# Mutating a minibinder against enolase-phosphatase E1

The target was enolase-phosphatase E1 from Actinomycetes, possibly a single domain of it.

Target sequence: MTTAIVLDIEGTTSPTGAVREDLYGYTRARLPEWLARHRDDAAAPILAATRELAGRPDADTDEVARILREWLGSDVKAEPLKEAQGLICHEGFATGALHGEFFPDVPPALRAWHAAGHRLCVYSSGSLRNQRDWFAHARGGELGSLISAHFDLTTAGPKREAGSYRRIAEALGVEAGQLLFLSDHADELDAAVAAGWSAVGVHRPGEPNPPRPPHRWIGSFDELDLARTPVS

Starting 85-residue binder: SDDNEERAKEIADLARKLLLEIYEAEDEDEDSGSLTEETFEQYLAIRLKLYLMIMKLESGDPDDMDLDEMQEKLEQYIEEFKELR

Structure prediction before any mutation:
Amino acid sequence: MTTAIVLDIEGTTSPTGAVREDLYGYTRARLPEWLARHRDDAAAPILAATRELAGRPDADTDEVARILREWLGSDVKAEPLKEAQGLICHEGFATGALHGEFFPDVPPALRAWHAAGHRLCVYSSGSLRNQRDWFAHARGGELGSLISAHFDLTTAGPKREAGSYRRIAEALGVEAGQLLFLSDHADELDAAVAAGWSAVGVHRPGEPNPPRPPHRWIGSFDELDLARTPVS
Amino acid sequence: SDDNEERAKEIADLARKLLLEIYEAEDEDEDSGSLTEETFEQYLAIRLKLYLMIMKLESGDPDDMDLDEMQEKLEQYIEEFKELR
């Protein structure tokens, strides 16, 4: 009996390469100009947080841009970088330069699960703004209206820690036994199960993370037959 | 000590709850068309300060922290958020 389905993005709903290459390239190209243009408004808190994390209190805007580009290229999970990326990419989604890319089985499955009364939620390392934009601007049709909640590393915590899944369950007001996590990463599935959730691994062709026992692994959302409440 | 470790965890948990409340407020204000650039900046500033606090609380040694100061800062961020609502 699954009340809520919580989805990972990379390797699960969407090809990791599409997520990383599209958002990375768009952000990297625009970071220096964006920081300069917004240094007295939206970028001001981002500049301050980056200086603090980097231990460079005197860094000017150009040095902060270099730091953020280095973190982006190294896949450093830093919140000021995620915030900058979220704001920069939002323009790309709004103009049609960026689209959410999904495996072909995902949109019909999400629509069917939503119609069946399951709550759909996202838990991803991407910023909450990027997550919303990714689904709202999905190629082939808007999916954002189907998603009732979004979580990231800052609001819920690291994806390999059981405590993070307990915080999500609390925020949703859903019993752990009624939660299902879908992810391509076995350590994340382990953490969800340790928090009392159900978990199913998703292994897509061409994605790097391997299946690992004891989890169930599927190659497509079409393989997942969710139990329904016996009433109605 | 176990007391300081537990207290650091409690402060971090409260900081995360506030962080989620701020995101919910941003979403509500954006959906209703009432989110100004100024208010968004203020939400963003508080969210990044909370992130830095959580990082320190979860990666540092609780016995080497001024937990009273961190709790006072968290209470200050709560009041700043209430004034934006």
């Amino acid at each position: 009996m699954t009340t809520a389905i919580v989805l990972d993005i990379e390797g699960t709903t969407s090809p990791t390469g599409a997520v990383r290459e599209d958002l990375y390239g768009y952000t990297r190209a625009r970071l220096p100009e964006w920081l300069a243009r917004h240094r007295d408004d939206a970028a001001a808190p981002i500049l301050a947080a980056t200086r603090e994390l980097a231990g460079r209190p005197d860094a000017d805007t150009d040095e902060v841009a270099r730091i953020l580009r280095e973190w982006l290229g190294s896949d450093v999970k830093a919140e000021p970088l995620k915030e900058a990326q979220g704001l920069i990419c939002h323009e790309g989604f709004a103009t049609g330069a960026l689209h959410g890319e999904f495996f072909p089985d995902v949109p019909p499955a999400l629509r069917a699960w939503h119609a069946a009364g399951h709550r759909l939620c996202v838990y991803s390392s991407g910023s909450l703004r990027n997550q919303r934009d990714w689904f709202a601007h999905a190629r082939g049709g808007e999916l954002g209206s189907l998603i009732s909640a979004h979580f990231d590393l800052t609001t819920a915590g690291p994806k390999r820690e059981a405590g993070s899944y307990r915080r999500i369950a609390e925020a949703l007001g859903v019993e752990a036994g009624q939660l299902l996590f879908l992810s391509d990463h076995a350590d994340e599935l382990d953490a969800a199960v340790a928090a009392g959730w159900s978990a199913v691994g998703v292994h897509r062709p061409g994605e790097p993370n391997p299946p690992r026992p004891p989890h169930r692994w599927i190659g497509s959302f079409d393989e997942l037959d969710l139990a329904r409440t016996p009433v109605s | 000590s176990d007391d300081n470790e537990e207290r650091a965890k409690e402060i971090a948990d409260l900081a995360r709850k506030l962080l989620l409340e701020i995101y919910e407020a941003e979403d509500e204000d954006e959906d209703s068309g009432s989110l100004t650039e100024e208010t968004f900046e203020q939400y963003l500033a508080i969210r990044l300060k909370l992130y830095l606090m959580i990082m320190k609380l979860e990666s540092g040694d609780p016995d080497d922290m001024d937990l009273d100061e961190m709790q006072e800062k968290l209470e200050q961020y709560i009041e700043e958020f209430k004034e934006l609502r």

The target's site included a largely nonpolar helical patch (Pro45, Ile46, Ala49, Leu53), acidic Glu79 and Glu83, basic Arg129 and Arg132, and a loop carrying Thr154. Binder helices 1 and 2 faced it. All structures and binding changes were computed, and none was confirmed by measurement. Each variant was compared with the reference, the best design up to that point.

## Glu37Ala and Tyr51Ser

In helix 2, Glu37 had no stable contact, while Tyr51 hydrogen-bonded to the target's Glu79 backbone and touched Pro80 and Thr154. The variant was predicted to be beneficial and became the reference.

Ala37 stayed free and Ser51 touched only target Glu79, but binder Leu48 reached target Glu83, Met55 reached target Leu53, and Glu26 paired with target Arg129. Removing the ring may have let the helix settle closer, although neither mutation was tested alone.

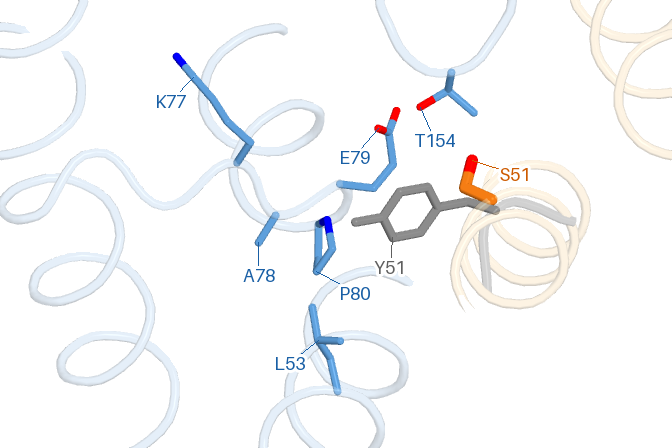
Tyr51Ser near target Glu79, Pro80 and Thr154, with the old side chain gray, the new one orange and target residues blue. Here and below, any dashes link polar atoms that lie close in one sampled model; a bond that most other predictions lack is treated as absent in the text.

## Glu41Ile and Leu48Tyr

Glu41 touched target Asp41 and Pro45, and Leu48 nestled among target Pro45, Ile46, Ala49, Glu79, Pro80 and Glu83. This variant was expected to bind far more weakly.

No reliable binding arrangement emerged. Tyrosine may have been too large for the enclosed position 48, though Ile41 could have contributed.

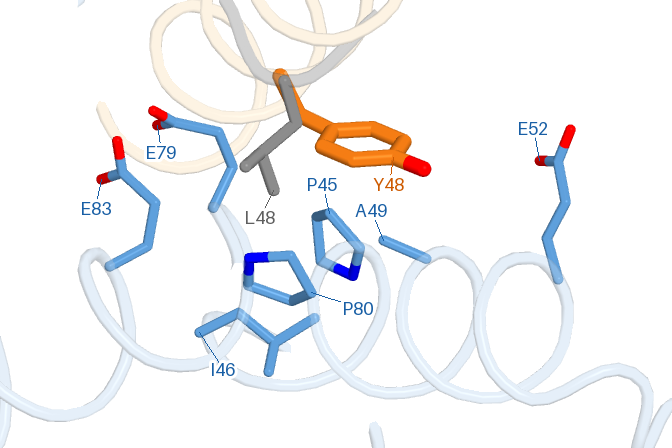
Leu48Tyr with target Pro45, Ile46, Ala49 and Pro80.

## Glu26Leu and Leu52Gly

Helix 1's Glu26 formed a salt bridge with target Arg129, and Leu52 lay against target Ala49, Glu52 and Leu53. The variant was thought, from the model, to be less able to bind.

Both positions lost their contacts, and binder Met55 left target Leu53. Glycine may also have loosened helix 2.

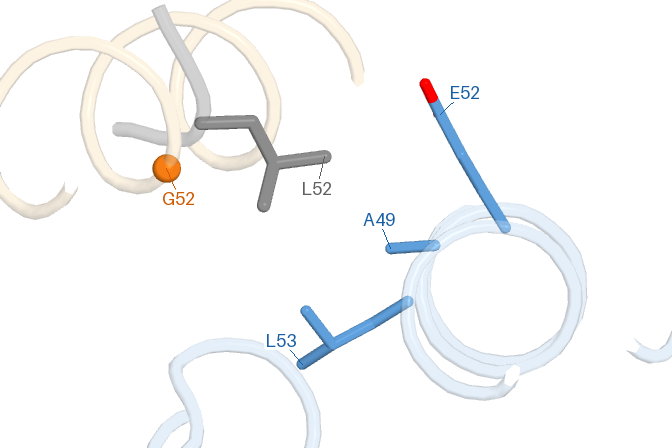
Leu52Gly with target Ala49, Glu52 and Leu53.

## Asp13Trp and Phe40Trp

Helix 1's Asp13 grazed target Arg167, while Phe40 rested on target Leu87 and Arg129. In the prediction, the change seemed to hurt.

Trp13 found no lasting partner. Trp40 kept phenylalanine's neighbors, but binder Glu26 lost its salt bridge and Glu41 sat near the like-charged target Asp41. The larger ring perhaps displaced this end of the interface.

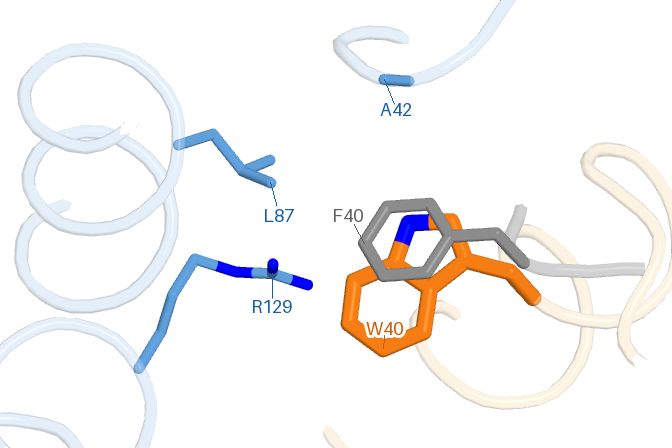
Phe40Trp with target Ala42, Leu87 and Arg129.

## Leu48Met and Ile54Leu

Leu48 filled the hollow beside target Ile46, and Ile54 brushed target Thr154. The model expected binding to fall.

Leu54 remained marginal, Met48 missed target Ile46, and binder Glu26's salt bridge disappeared. Branched leucine probably fitted the hollow better than flexible methionine.

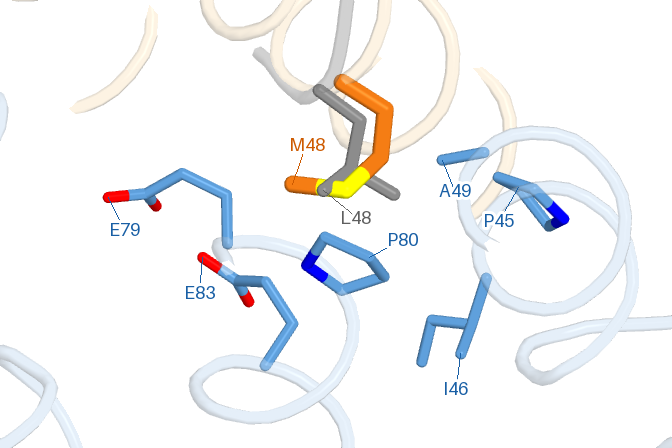
Leu48Met with target Pro45, Ile46, Ala49 and Pro80.

## Met55His and Lys56Glu

Met55 touched target Leu53, and Lys56 paired with target Glu52. With these mutations, the modelled binder plausibly bound worse.

Neither new residue held a contact. Histidine was likely a poorer partner for leucine, and Glu56 put an acid where the target offered another.

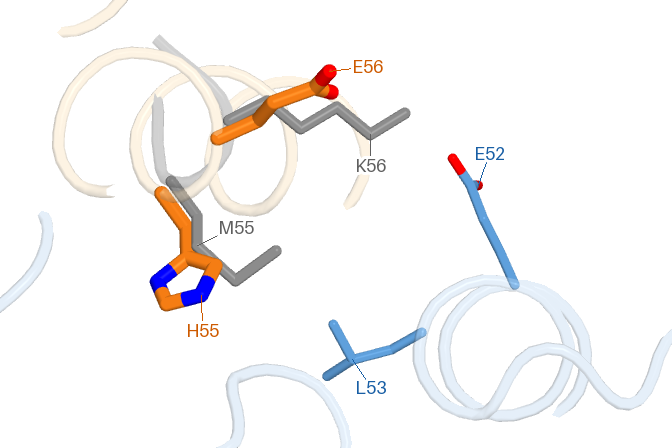
Met55His and Lys56Glu with target Glu52 and Leu53.

## Tyr23Ser and Ser51Ala

Helix 1's Tyr23 hydrogen-bonded to target Glu83 and touched Leu128 and Thr155, while Ser51 met target Glu79. The variant was predicted to be inconsequential and was not kept.

Ser23 only skimmed target Leu128, and Ala51 preserved serine's contact. Neither the tyrosine ring nor the hydroxyl at 51 appeared essential.

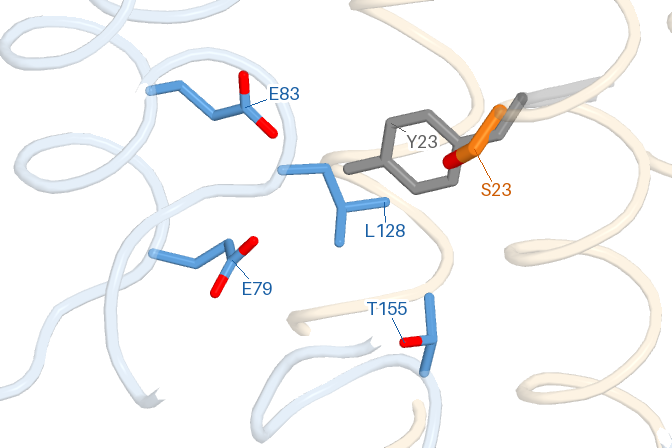
Tyr23Ser with target Glu83, Leu128 and Thr155.

## Arg47His and Leu52Trp

Arg47 formed a salt bridge with target Glu83, and Leu52 covered target Ala49, Glu52 and Leu53. Weaker binding was expected.

His47 traded the salt bridge for a hydrogen bond to target Glu79. Trp52 touched only target Glu52, which lost its pairing with binder Lys56. Lost charge pairs and an ill-fitting ring were both possible causes.

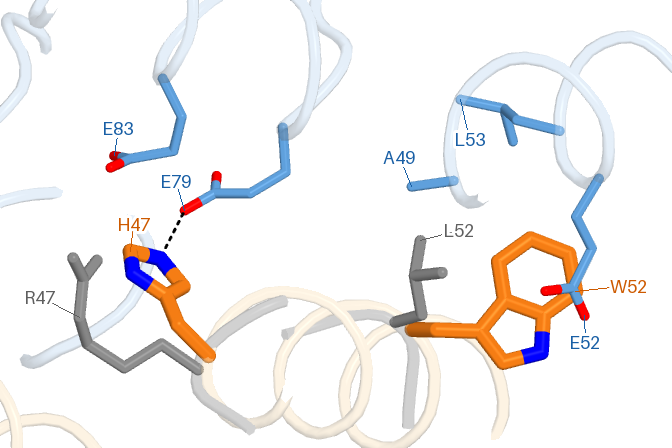
Leu52Trp and Arg47His with target Ala49, Glu52, Leu53, Glu79 and Glu83.

## Asp13Phe and Ile54Lys

Asp13 and Ile54 made only glancing contact with target Arg167 and Thr154, respectively. The modelled variant was about as able to bind, and the reference stayed.

Neither replacement engaged the target, suggesting that both positions were peripheral. Binder Arg16 and Tyr23 lost hydrogen bonds without evident cost.

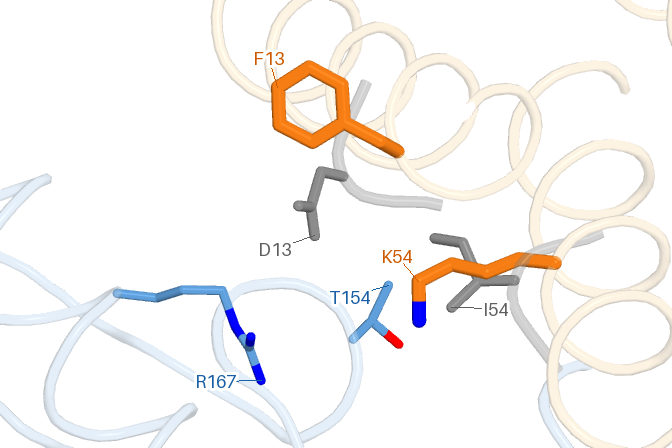
Ile54Lys and Asp13Phe with target Thr154 and Arg167.

## Glu41Asp and Ser51Lys

Glu41 lay beside target Asp41 and Pro45, and Ser51 beside target Glu79. The change seemed to hurt predicted binding.

The shortened acid at 41 lost target Pro45. Lys51 gained a salt bridge with target Glu83, but binder Tyr23 lost its bond to that residue and Leu44 left target Ile46. The long lysine may have disturbed the surrounding fit.

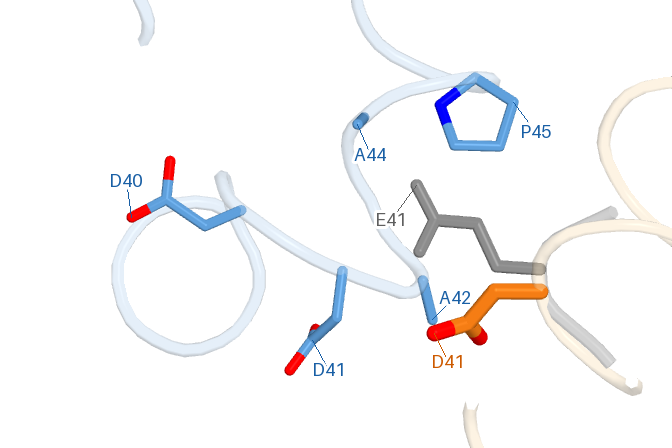
Glu41Asp with target Asp40, Asp41 and Pro45.

## Arg16Asp and Ser51Thr

Helix 1's Arg16 hydrogen-bonded to the target's Thr154 backbone and lay against Arg167 despite their like charges. Ser51 touched target Glu79. Binding was computed to fall.

Thr51 kept its contact, but Asp16 made none, and binder Leu19 and Leu20 left target Thr155. Arginine's reach to the loop may have mattered more than charge matching, though threonine's branching could also have been costly.

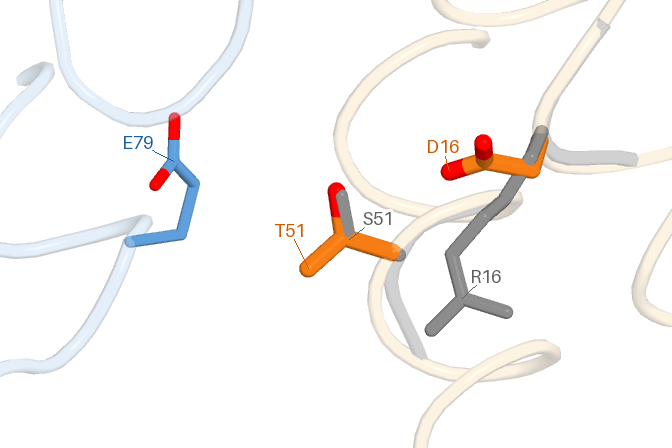
Arg16Asp and Ser51Thr with target Glu79, the old binder superimposed on the new pose.

## Tyr23Phe and Glu58Arg

Tyr23 engaged target Glu83, Leu128 and Thr155, whereas helix 2's Glu58 had no regular partner. The variant plausibly bound worse, according to the model.

Phe23 lacked the hydrogen bond and touched target Leu128 and Arg132, while Arg58 reached target Pro158. Because Ser23 had been tolerated, the missing bond alone was an unlikely explanation, and the cause remained unclear.

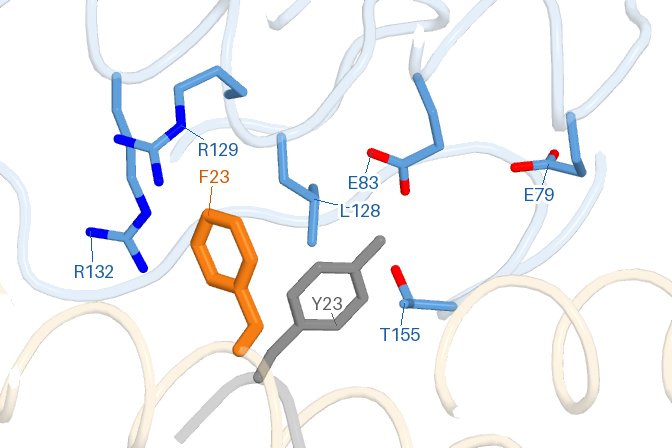
Tyr23Phe with target Glu83, Leu128, Arg132 and Thr155.

## Asp31Gln and Leu52Ala

Helix 1's Asp31 made no persistent contact, and Leu52 touched target Ala49, Glu52 and Leu53. The predicted effect was negligible, so the reference stood.

Neither new residue contacted the target, and binder Met55 lost target Leu53. Leu52's packing thus looked dispensable, suggesting that the earlier glycine variant had suffered from helix flexibility or from Glu26Leu.

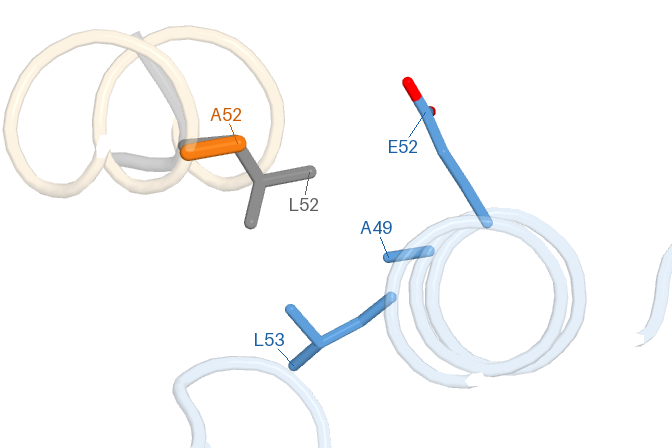
Leu52Ala with target Ala49, Glu52 and Leu53.

## Glu26Leu and Leu52Lys

Glu26 paired with target Arg129, while Leu52 faced target Ala49, Glu52 and Leu53. The variant was expected to bind much more weakly.

Leu26 hardly met target Arg129, which paired with binder Glu30 instead. Lys52 formed a salt bridge with target Glu52, but binder Glu41, Leu48 and Met55 all lost contacts. A charge beside the nonpolar patch may have been disruptive, although Glu26Leu's share was unresolved.

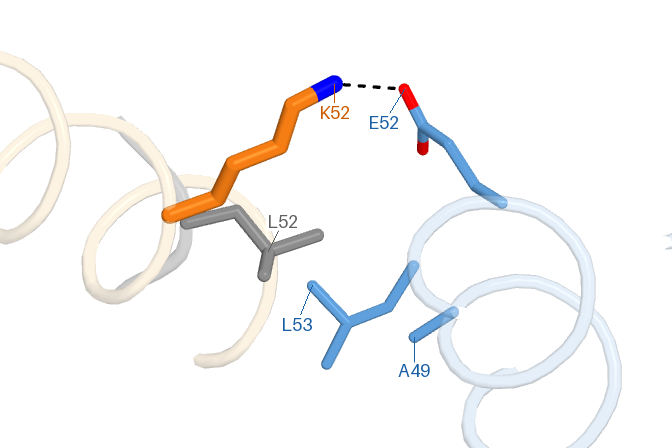
Leu52Lys with target Ala49, Glu52 and Leu53.

## Leu19Val and Glu41Lys

Helix 1's Leu19 touched target Thr154 and Thr155, and Glu41 touched target Asp41 and Pro45. The modelled variant was better able to bind and became the reference.

Val19 retained only target Thr154. Lys41 kept glutamate's neighbors, binder Phe40 gained target Ala42, and Glu26's salt bridge lapsed. Lysine probably suited the target's acidic Asp40–Asp41 loop, though it formed no salt bridge and was not separated from Leu19Val.

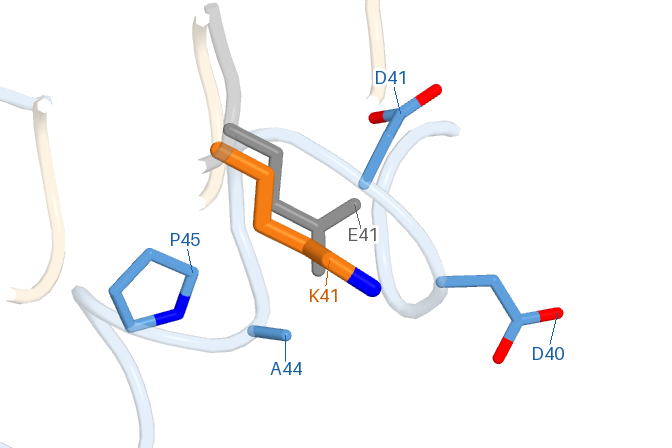
Glu41Lys with target Asp40, Asp41 and Pro45.

## Tyr23Ser and Leu52Ala

Tyr23 still engaged target Glu83, Leu128 and Thr155, and Leu52 target Ala49, Glu52 and Leu53. The change seemed to do little to predicted binding and was not adopted.

Ser23 kept faint contacts and Ala52 none, while binder Glu26 and Glu30 paired with target Arg129, perhaps compensating.

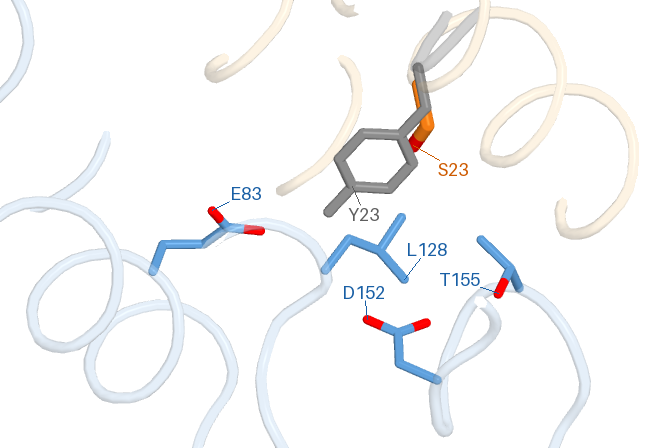
Tyr23Ser with target Glu83, Leu128 and Thr155.

## Asp27Phe and Leu44Val

Helix 1's Asp27 paired with target Arg132, and Leu44 touched target Pro45, Ile46 and Glu83. The model expected binding to hold, leaving the reference unchanged.

Phe27 spread across target Leu128, Arg129 and Arg132, while Val44 lost target Ile46. New packing, along with salt bridges from binder Glu26 and Glu30 to target Arg129, may have offset the losses.

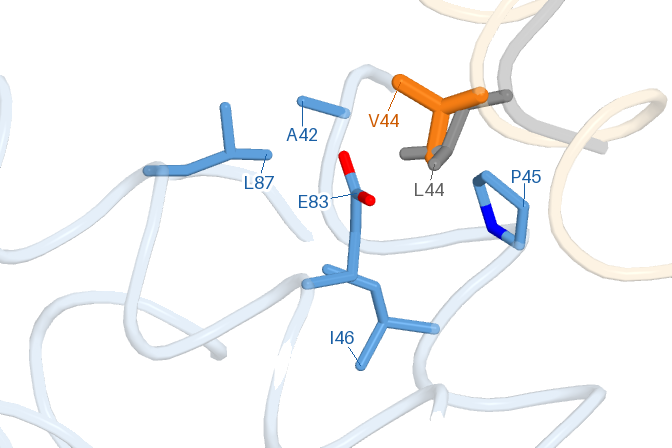
Leu44Val with target Pro45, Ile46 and Glu83.

## The best design and what this target wants

The best design carried Leu19Val, Glu37Ala, Glu41Lys and Tyr51Ser. It had a confidently modelled interface and was predicted to bind better than the start.

Final sequence: SDDNEERAKEIADLARKLVLEIYEAEDEDEDSGSLTAETFKQYLAIRLKLSLMIMKLESGDPDDMDLDEMQEKLEQYIEEFKELR

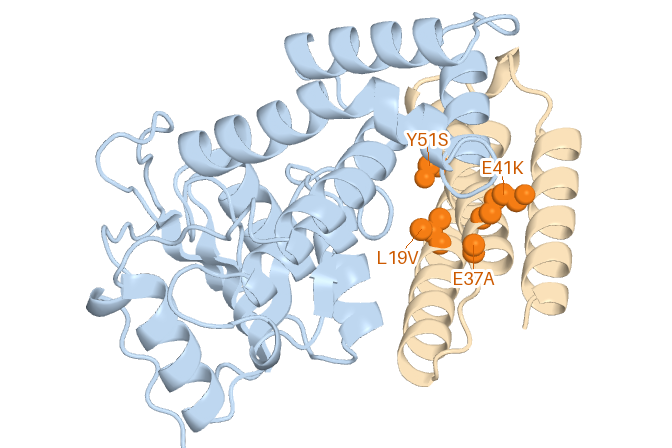
The final complex, with the target pale blue, the binder pale orange and side chains differing from the start as orange spheres.

Because mutations came in pairs, individual preferences remained inferences. The predictions favored a nonpolar face on binder helix 2, with Leu48 in the hollow by target Pro45 and Ile46, supported by Phe40, an aliphatic residue at 44 and Met55. They favored serine or alanine at 51, and lysine over an acid at 41. They also favored keeping binder Arg47 and Lys56 opposite target Glu83 and Glu52, and Arg16 at the target's Thr154 backbone.

Binder position 23 tolerated serine, and 52 tolerated alanine. Variants with tyrosine or methionine at 48, tryptophan at 40, leucine at 26, or glycine, tryptophan or lysine at 52 were all predicted to bind worse. The predictions also argued against adding lysine at 51 or 52 for a salt bridge, since nearby packing was lost each time.